# Side-chain replacements in a minibinder for the RCK domain of ASA_0825

The target was the RCK C-terminal domain of ASA_0825, a putative transport protein from Aeromonas salmonicida. Its binding site lay mainly on strands and adjoining loops, where hydrophobic side chains mixed with polar and charged ones.

Target sequence: DLFEQHAGKTKESLQTINIAVRNPNMHGLMLCEIPSLDESDVICSRLKRGEELMVPRSDSRIELGDLLHLVGERHALHKVLLVLGE

Starting minibinder, 75 residues: KSKITVEDWAEGLIDWKPKNEKLTYAYFEDALEEVADLDEDEFEEWIEGFREILKKNDPEFAEAFEKKLEERKKQ

The predicted pose of the binder on its target:
């Protein structure tokens, strides 16, 4: 039972992190085009661009300097951080 | 447009469709953090809207989500 297996333990294994898009090769890509996101147990729940906060879709394009609010397990977030960073 | 709506949260979840219940729940918790200031009546309306959008677009997922939400309330 997947739901019951995770209900009491998810808060300790999941993390949230804000990651800035610093890799210029990521500028203009849709979220669904980022391989580490597509392959990982990570979701992007919010995107902050300047002062504007929004909920992105899979076809939302990211820009250099965007701040992405990601939720997932530590190892998955680490993979995404490596891709979005320099 | 600085205000995220219930439609934005629910449609984003439906579009993203996390692979497992753990991520789905974490997304929902993130949305709840954003609406923590709602009073009881506003919160109930927000929750009902969220549930209706899920049910419309993925009824099996919505049913599983409701079951897990009820289990969380008991804690």
């Amino acid at each position: 039972d997947l739901f019951e297996q995770h209900a009491g333990k998810t808060k300790e294994s999941l993390q949230t992190i804000n990651i800035a898009v610093r890799n210029p090769n990521m500028h203009g890509l849709m979220l669904c085009e980022i391989p580490s996101l597509d392959e990982s147990d990570v979701i992007c729940s919010r995107l902050k661009r300047g002062e504007e906060l929004m909920v992105p879709r899979s076809d939302s394009r990211i820009e250099l300097g965007d701040l992405l609010h990601l939720v997932g397990e530590r190892h998955a977030l680490h993979k995404v951080l490596l891709v979005l960073g320099e | 447009k600085s205000k995220i709506t219930v439609e934005d949260w629910a449609e984003g979840l439906i579009d993203w469709k996390p692979k497992n219940e753990k991520l789905t729940y974490a997304y929902f918790e993130d949305a709840l953090e954003e609406v923590a200031d709602l009073d009881e009546d506003e919160f109930e309306e927000w929750i009902e809207g969220f549930r209706e959008i899920l049910k419309k677009n993925d009824p099996e997922f919505a049913e599983a989500f409701e079951k897990k939400l009820e289990e969380r309330k008991k804690q």

All structures and outcomes here came from a structural model and, although plausible, remain untested predictions. Each variant was built on, and compared with, the incumbent, the best design up to that point. Replacements always refer to the binder.

## Variant 1: E7I

E7I made predicted binding much weaker, and the model could no longer place the binder confidently. E7, in helix 1, had no steady target contact, so the contacts did not explain the loss.

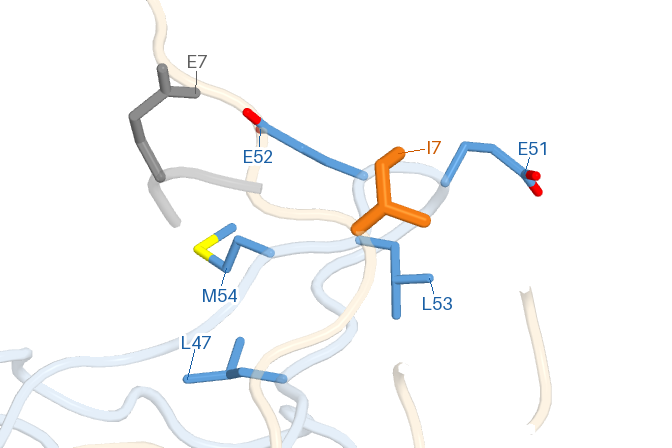
E7I overlaid on the earlier pose near target E52, L53 and M54, with the old side chain gray, the new one orange and target residues blue. These views use one predicted model apiece and draw its polar contacts as dashes; the text follows the consensus of the predictions, so the two can differ.

## Variant 2: W16Q/K22R/L23V

Predicted binding was stronger with W16Q/K22R/L23V, which became the incumbent. In helix 1, Q16 lost the tryptophan's contact with target L37 but still packed on L31, I43 and C44, and added hydrogen bonds to the backbone of C44 and P56. A glutamine amide can both donate and accept such bonds.

In helix 2, R22 stayed against target L14 and gained a salt bridge with E73, while the smaller V23 traded target L14, D41 and V71 for I43. No single replacement could be credited.

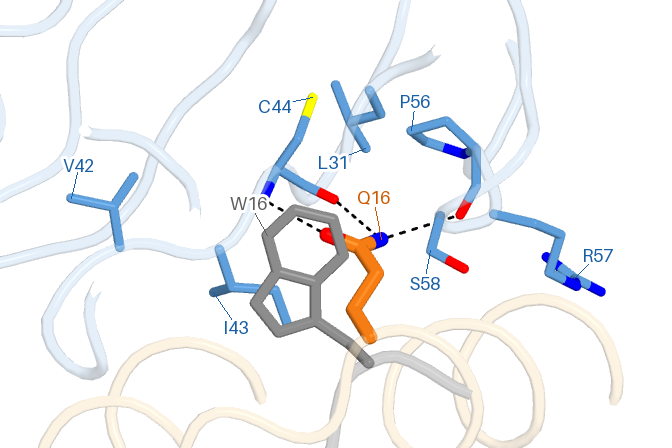
W16Q beside target L31, I43, C44 and P56.

## Variant 3: W9E/R22N

W9E/R22N gave far weaker predicted binding and no reliable pose. In helix 1, W9 had packed on target S45, R46 and V55, a surface that a small, charged glutamate would probably cover poorly. Losing R22, with its bridge to target E73, may also have mattered.

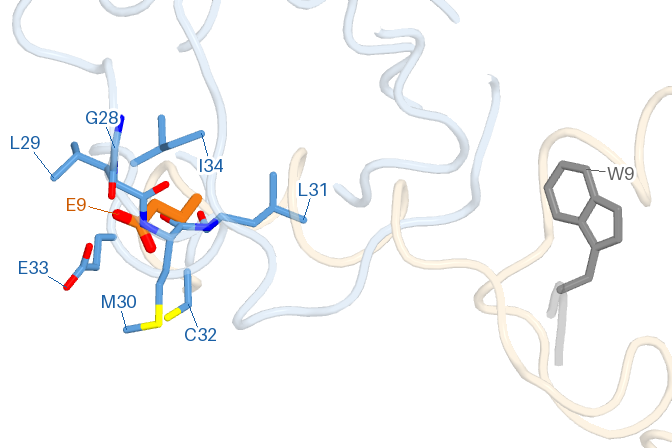
W9E overlaid on the earlier pose, with target L29, M30 and L31.

## Variant 4: D8N/K73A

With D8N/K73A, predicted binding was essentially unchanged, and the incumbent stayed. D8 had packed on target V55, which N8 only grazed, and Q16 lost its contact with target L31. Binder position 73, in helix 4, had no steady contact in either form.

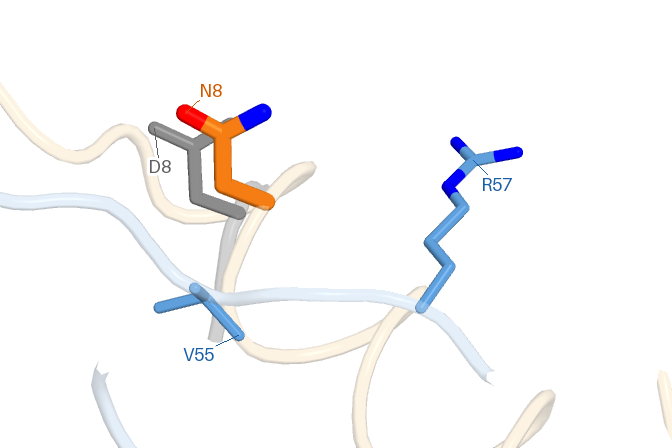
D8N near target V55 and R57.

## Variant 5: D15E/R22F/E33N

D15E/R22F/E33N weakened predicted binding. In helix 1, the longer E15 still packed on target R57 but lost the aspartate's hydrogen bonds to S58. F22 could not form a salt bridge with target E73 and scarcely reached L14, while position 33 made no steady contact before or after. Either polar loss could have contributed.

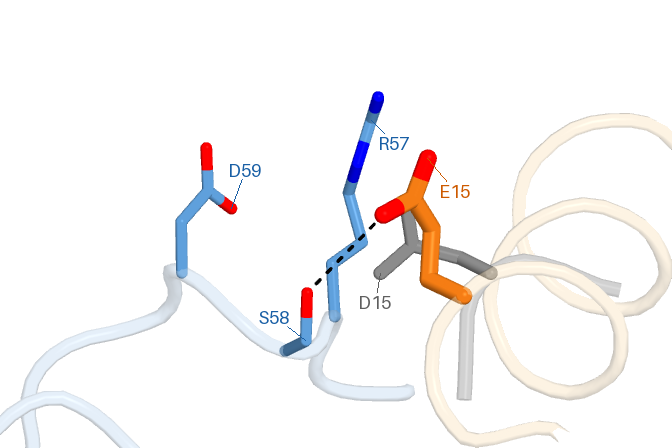
D15E beside target R57, S58 and D59.

## Variant 6: E11D/G12N/V23T

Weaker predicted binding also followed E11D/G12N/V23T. Shortening E11, in helix 1, cost its salt bridge with target R57. N12 gained a hydrogen bond to the target's C44 backbone, and T23 one to D41, but W9 lost target V55, and Q16 lost L31 and its bond to P56. Placing a side chain where glycine had been may have crowded these neighbors.

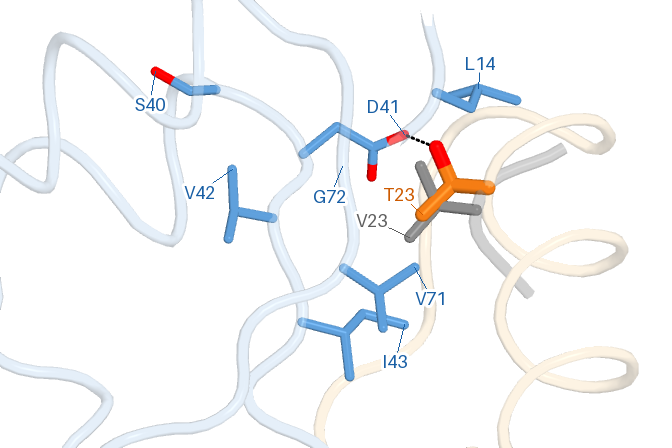
V23T near target D41, I43 and V71.

## Variant 7: R22I

R22I alone left predicted binding much weaker. Isoleucine kept the packing on target L14 but lost the salt bridge with E73. The pose shifted, and Q16 came away from target L31. Hydrophobic contact was apparently no substitute for a long, positive side chain near this acidic residue.

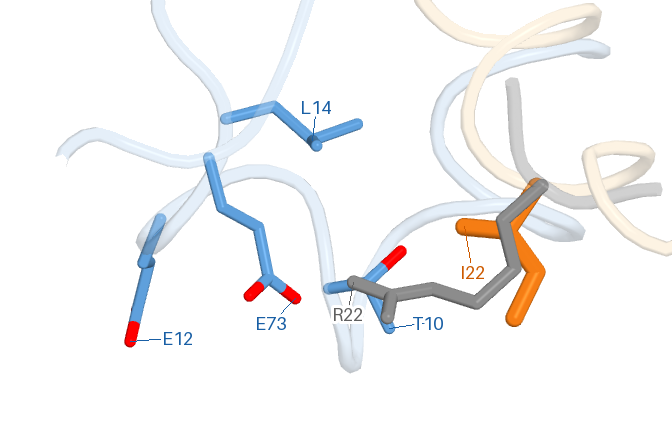
R22I near target E12, L14 and E73.

## Variant 8: S2E/Q16E/E33H

For S2E/Q16E/E33H, predicted binding was weaker. E16 kept target I43 and the bond to the C44 backbone, but lost its packing on L31 and C44 and its bond to P56. That fitted a carboxylate's inability to donate a hydrogen bond. E2 also lost the serine's light touch on target E52 and L53, perhaps through charge repulsion, and H33 made no steady contact.

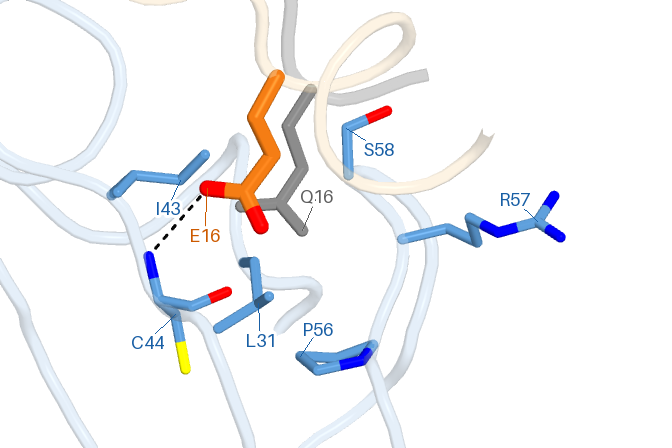
Q16E beside target L31, I43, C44 and P56.

## Variant 9: K1S

K1S strengthened predicted binding and became the incumbent. The N-terminal lysine had no steady contact, and serine only brushed target E52, too small a difference to explain the gain.

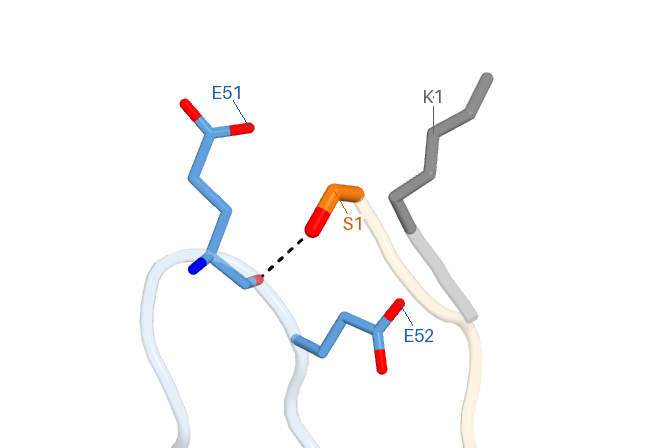
K1S near target E51 and E52.

## Variant 10: D15S/A26G

Predicted binding grew stronger with D15S/A26G, and both replacements were carried forward. S15 still packed on target R57 and hydrogen-bonded with S58, but no longer held a negative charge near target D59, which plausibly relieved repulsion.

In helix 2, G26 grazed target L14 and V71 as alanine had. Nearby D30 gained packing on target S45 and R46, perhaps because the helix could settle closer. The two effects were not separated.

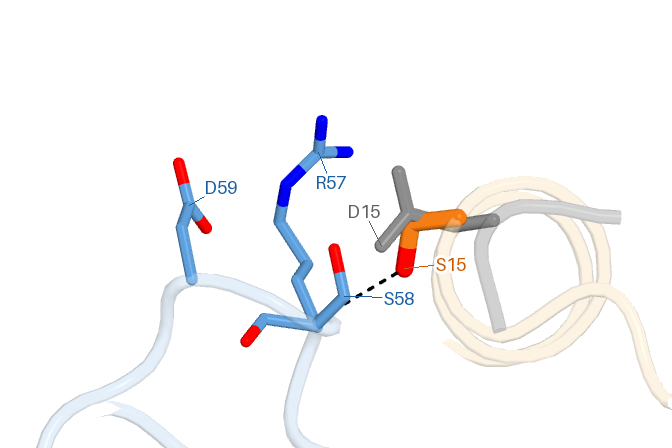
D15S beside target R57, S58 and D59.

## Variant 11: E11L

With E11L, predicted binding became weaker. Leucine packed on target R57 as glutamate had, but could not form the salt bridge, suggesting that charge contributed beyond simple contact.

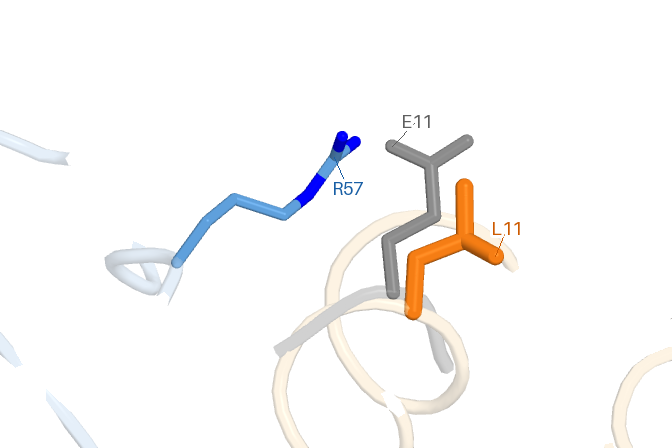
E11L beside target R57.

## Variant 12: Q16E/R22Y

Q16E/R22Y produced much weaker predicted binding. E16 retained target I43 and S58 but lost L31, C44 and both hydrogen bonds to the target backbone. Y22 packed on target K11, whereas R22 in this incumbent only skimmed K11, E12 and L14. Contacts gained by binder D8, S15 and N20 did not compensate. Losing the amide was a plausible cause, although it was not isolated.

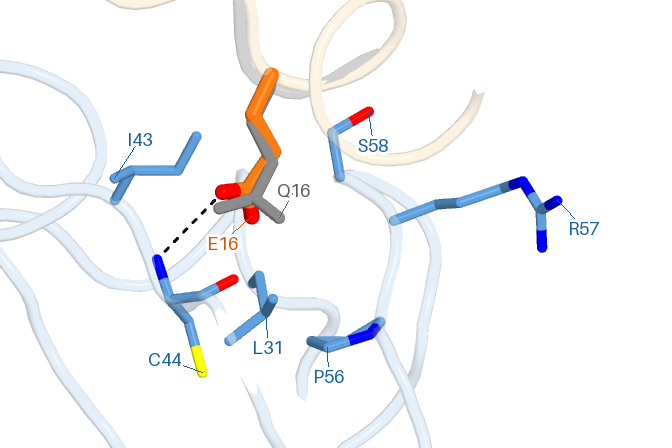
Q16E near target I43, C44, P56 and S58.

## Variant 13: W9L/N20Y/G26D

Predicted binding was far weaker for W9L/N20Y/G26D. The smaller L9 kept target V55 but lost S45 and R46. In the loop before helix 2, Y20 exchanged asparagine's hydrogen bond to target E73 for packing on D41. D26 put a charge against hydrophobic target L14, and D30 lost its packing on S45 and R46. Any of the three could have been costly.

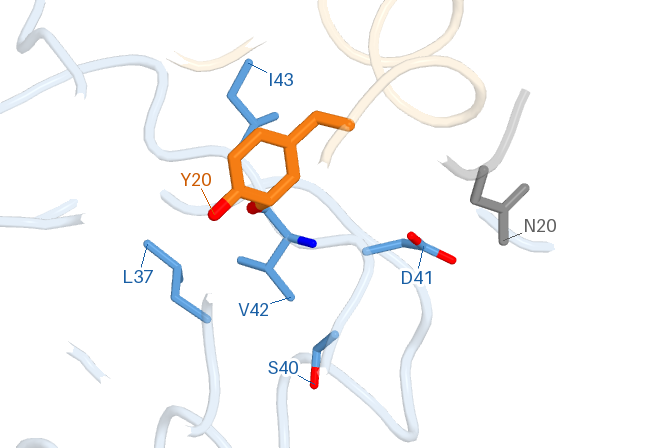
N20Y near target S40, D41 and I43, with the old binder overlaid on the new pose.

## Variant 14: E11G

E11G greatly weakened predicted binding. Both the packing and the salt bridge with target R57 vanished, and the pose moved, costing N20 its bond to target E73 and D30 its packing on S45 and R46. Glycine may also have loosened helix 1.

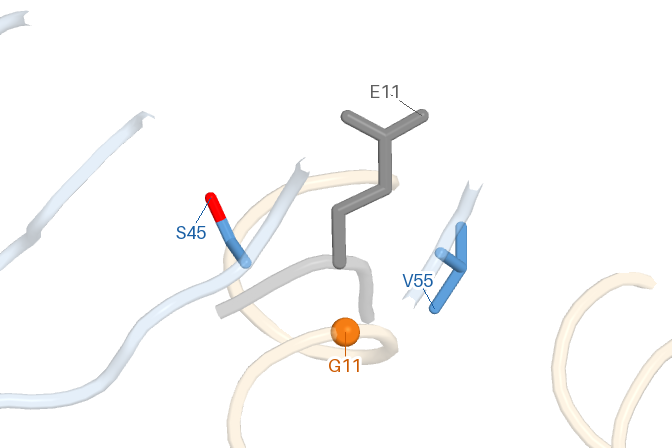
E11G with target S45 and V55, the old binder overlaid on the new pose.

## Variant 15: E11P/L13Y

Much weaker predicted binding came with E11P/L13Y, whose pose was uncertain. Proline removed the charged partner of target R57 and, lacking a backbone NH, could have disrupted helix 1. Tyrosine added bulk where L13 had only grazed target I43.

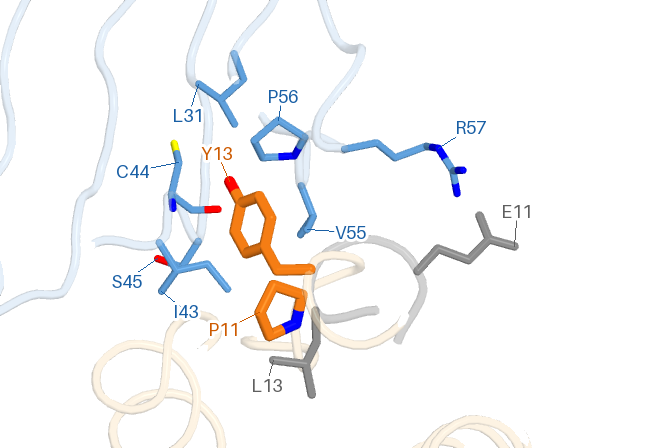
E11P/L13Y overlaid on the earlier pose near target I43, V55 and R57.

## Variant 16: E11D

E11D left predicted binding about the same, and E11 was retained. Aspartate lost the packing on target R57 but kept the salt bridge, so charge seemed to matter more than length. The broken bridge in variant 6 may therefore have reflected the accompanying replacements or the earlier background.

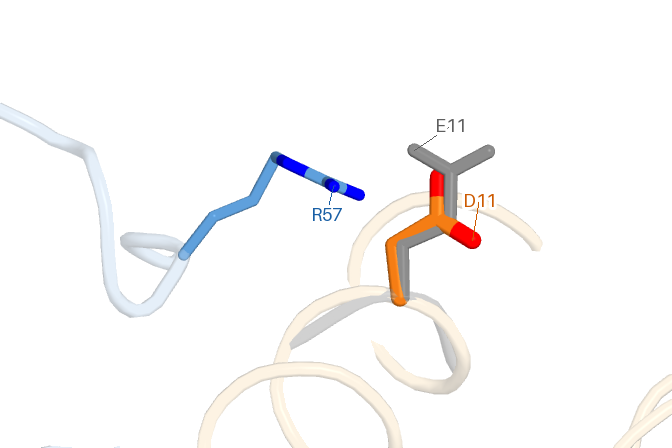
E11D beside target R57.

## The final design

Variant 10 was the best overall, carrying K1S/D15S/W16Q/K22R/L23V/A26G. Its predicted binding was far stronger than that of the starting design, and its interface was modelled confidently.

Final sequence: SSKITVEDWAEGLISQKPKNERVTYGYFEDALEEVADLDEDEFEEWIEGFREILKKNDPEFAEAFEKKLEERKKQ

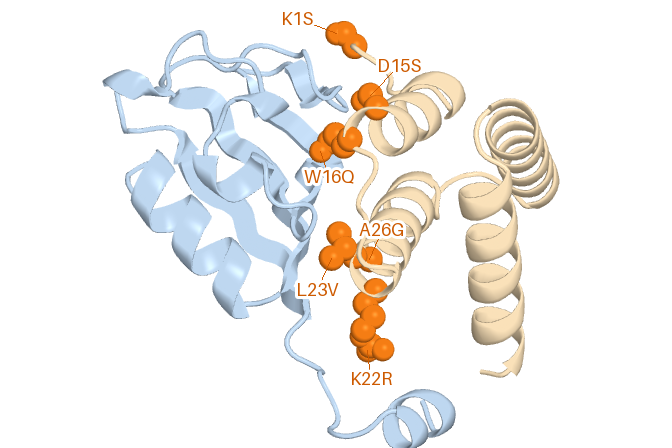
The final complex, with the target pale blue, the binder pale orange and side chains differing from the start as orange spheres.

## What this target wanted from a binder

The predictions favored an acid at binder position 11, facing target R57, and arginine over isoleucine at 22. Evidence from combined replacements also favored tryptophan at 9 over target S45, R46 and V55, a small neutral residue at 15 near target D59, and glutamine at 16 to bond with the target's C44 and P56 backbone.

Binder I4 packed on target L53, M54 and V55, while P18, V23 and Y27 covered target I43. Binder N20 hydrogen-bonded to target E73, D30 bonded to S45 and H69, and both D30 and E34 formed salt bridges with R46. These contacts were part of the favored interface but were never tested singly.

The predictions disfavored uncharged residues at 11 and isoleucine at 7, despite that position's lack of steady contact. Less certainly, they argued against glutamate at 16, a smaller residue at 9 and aspartate at 26.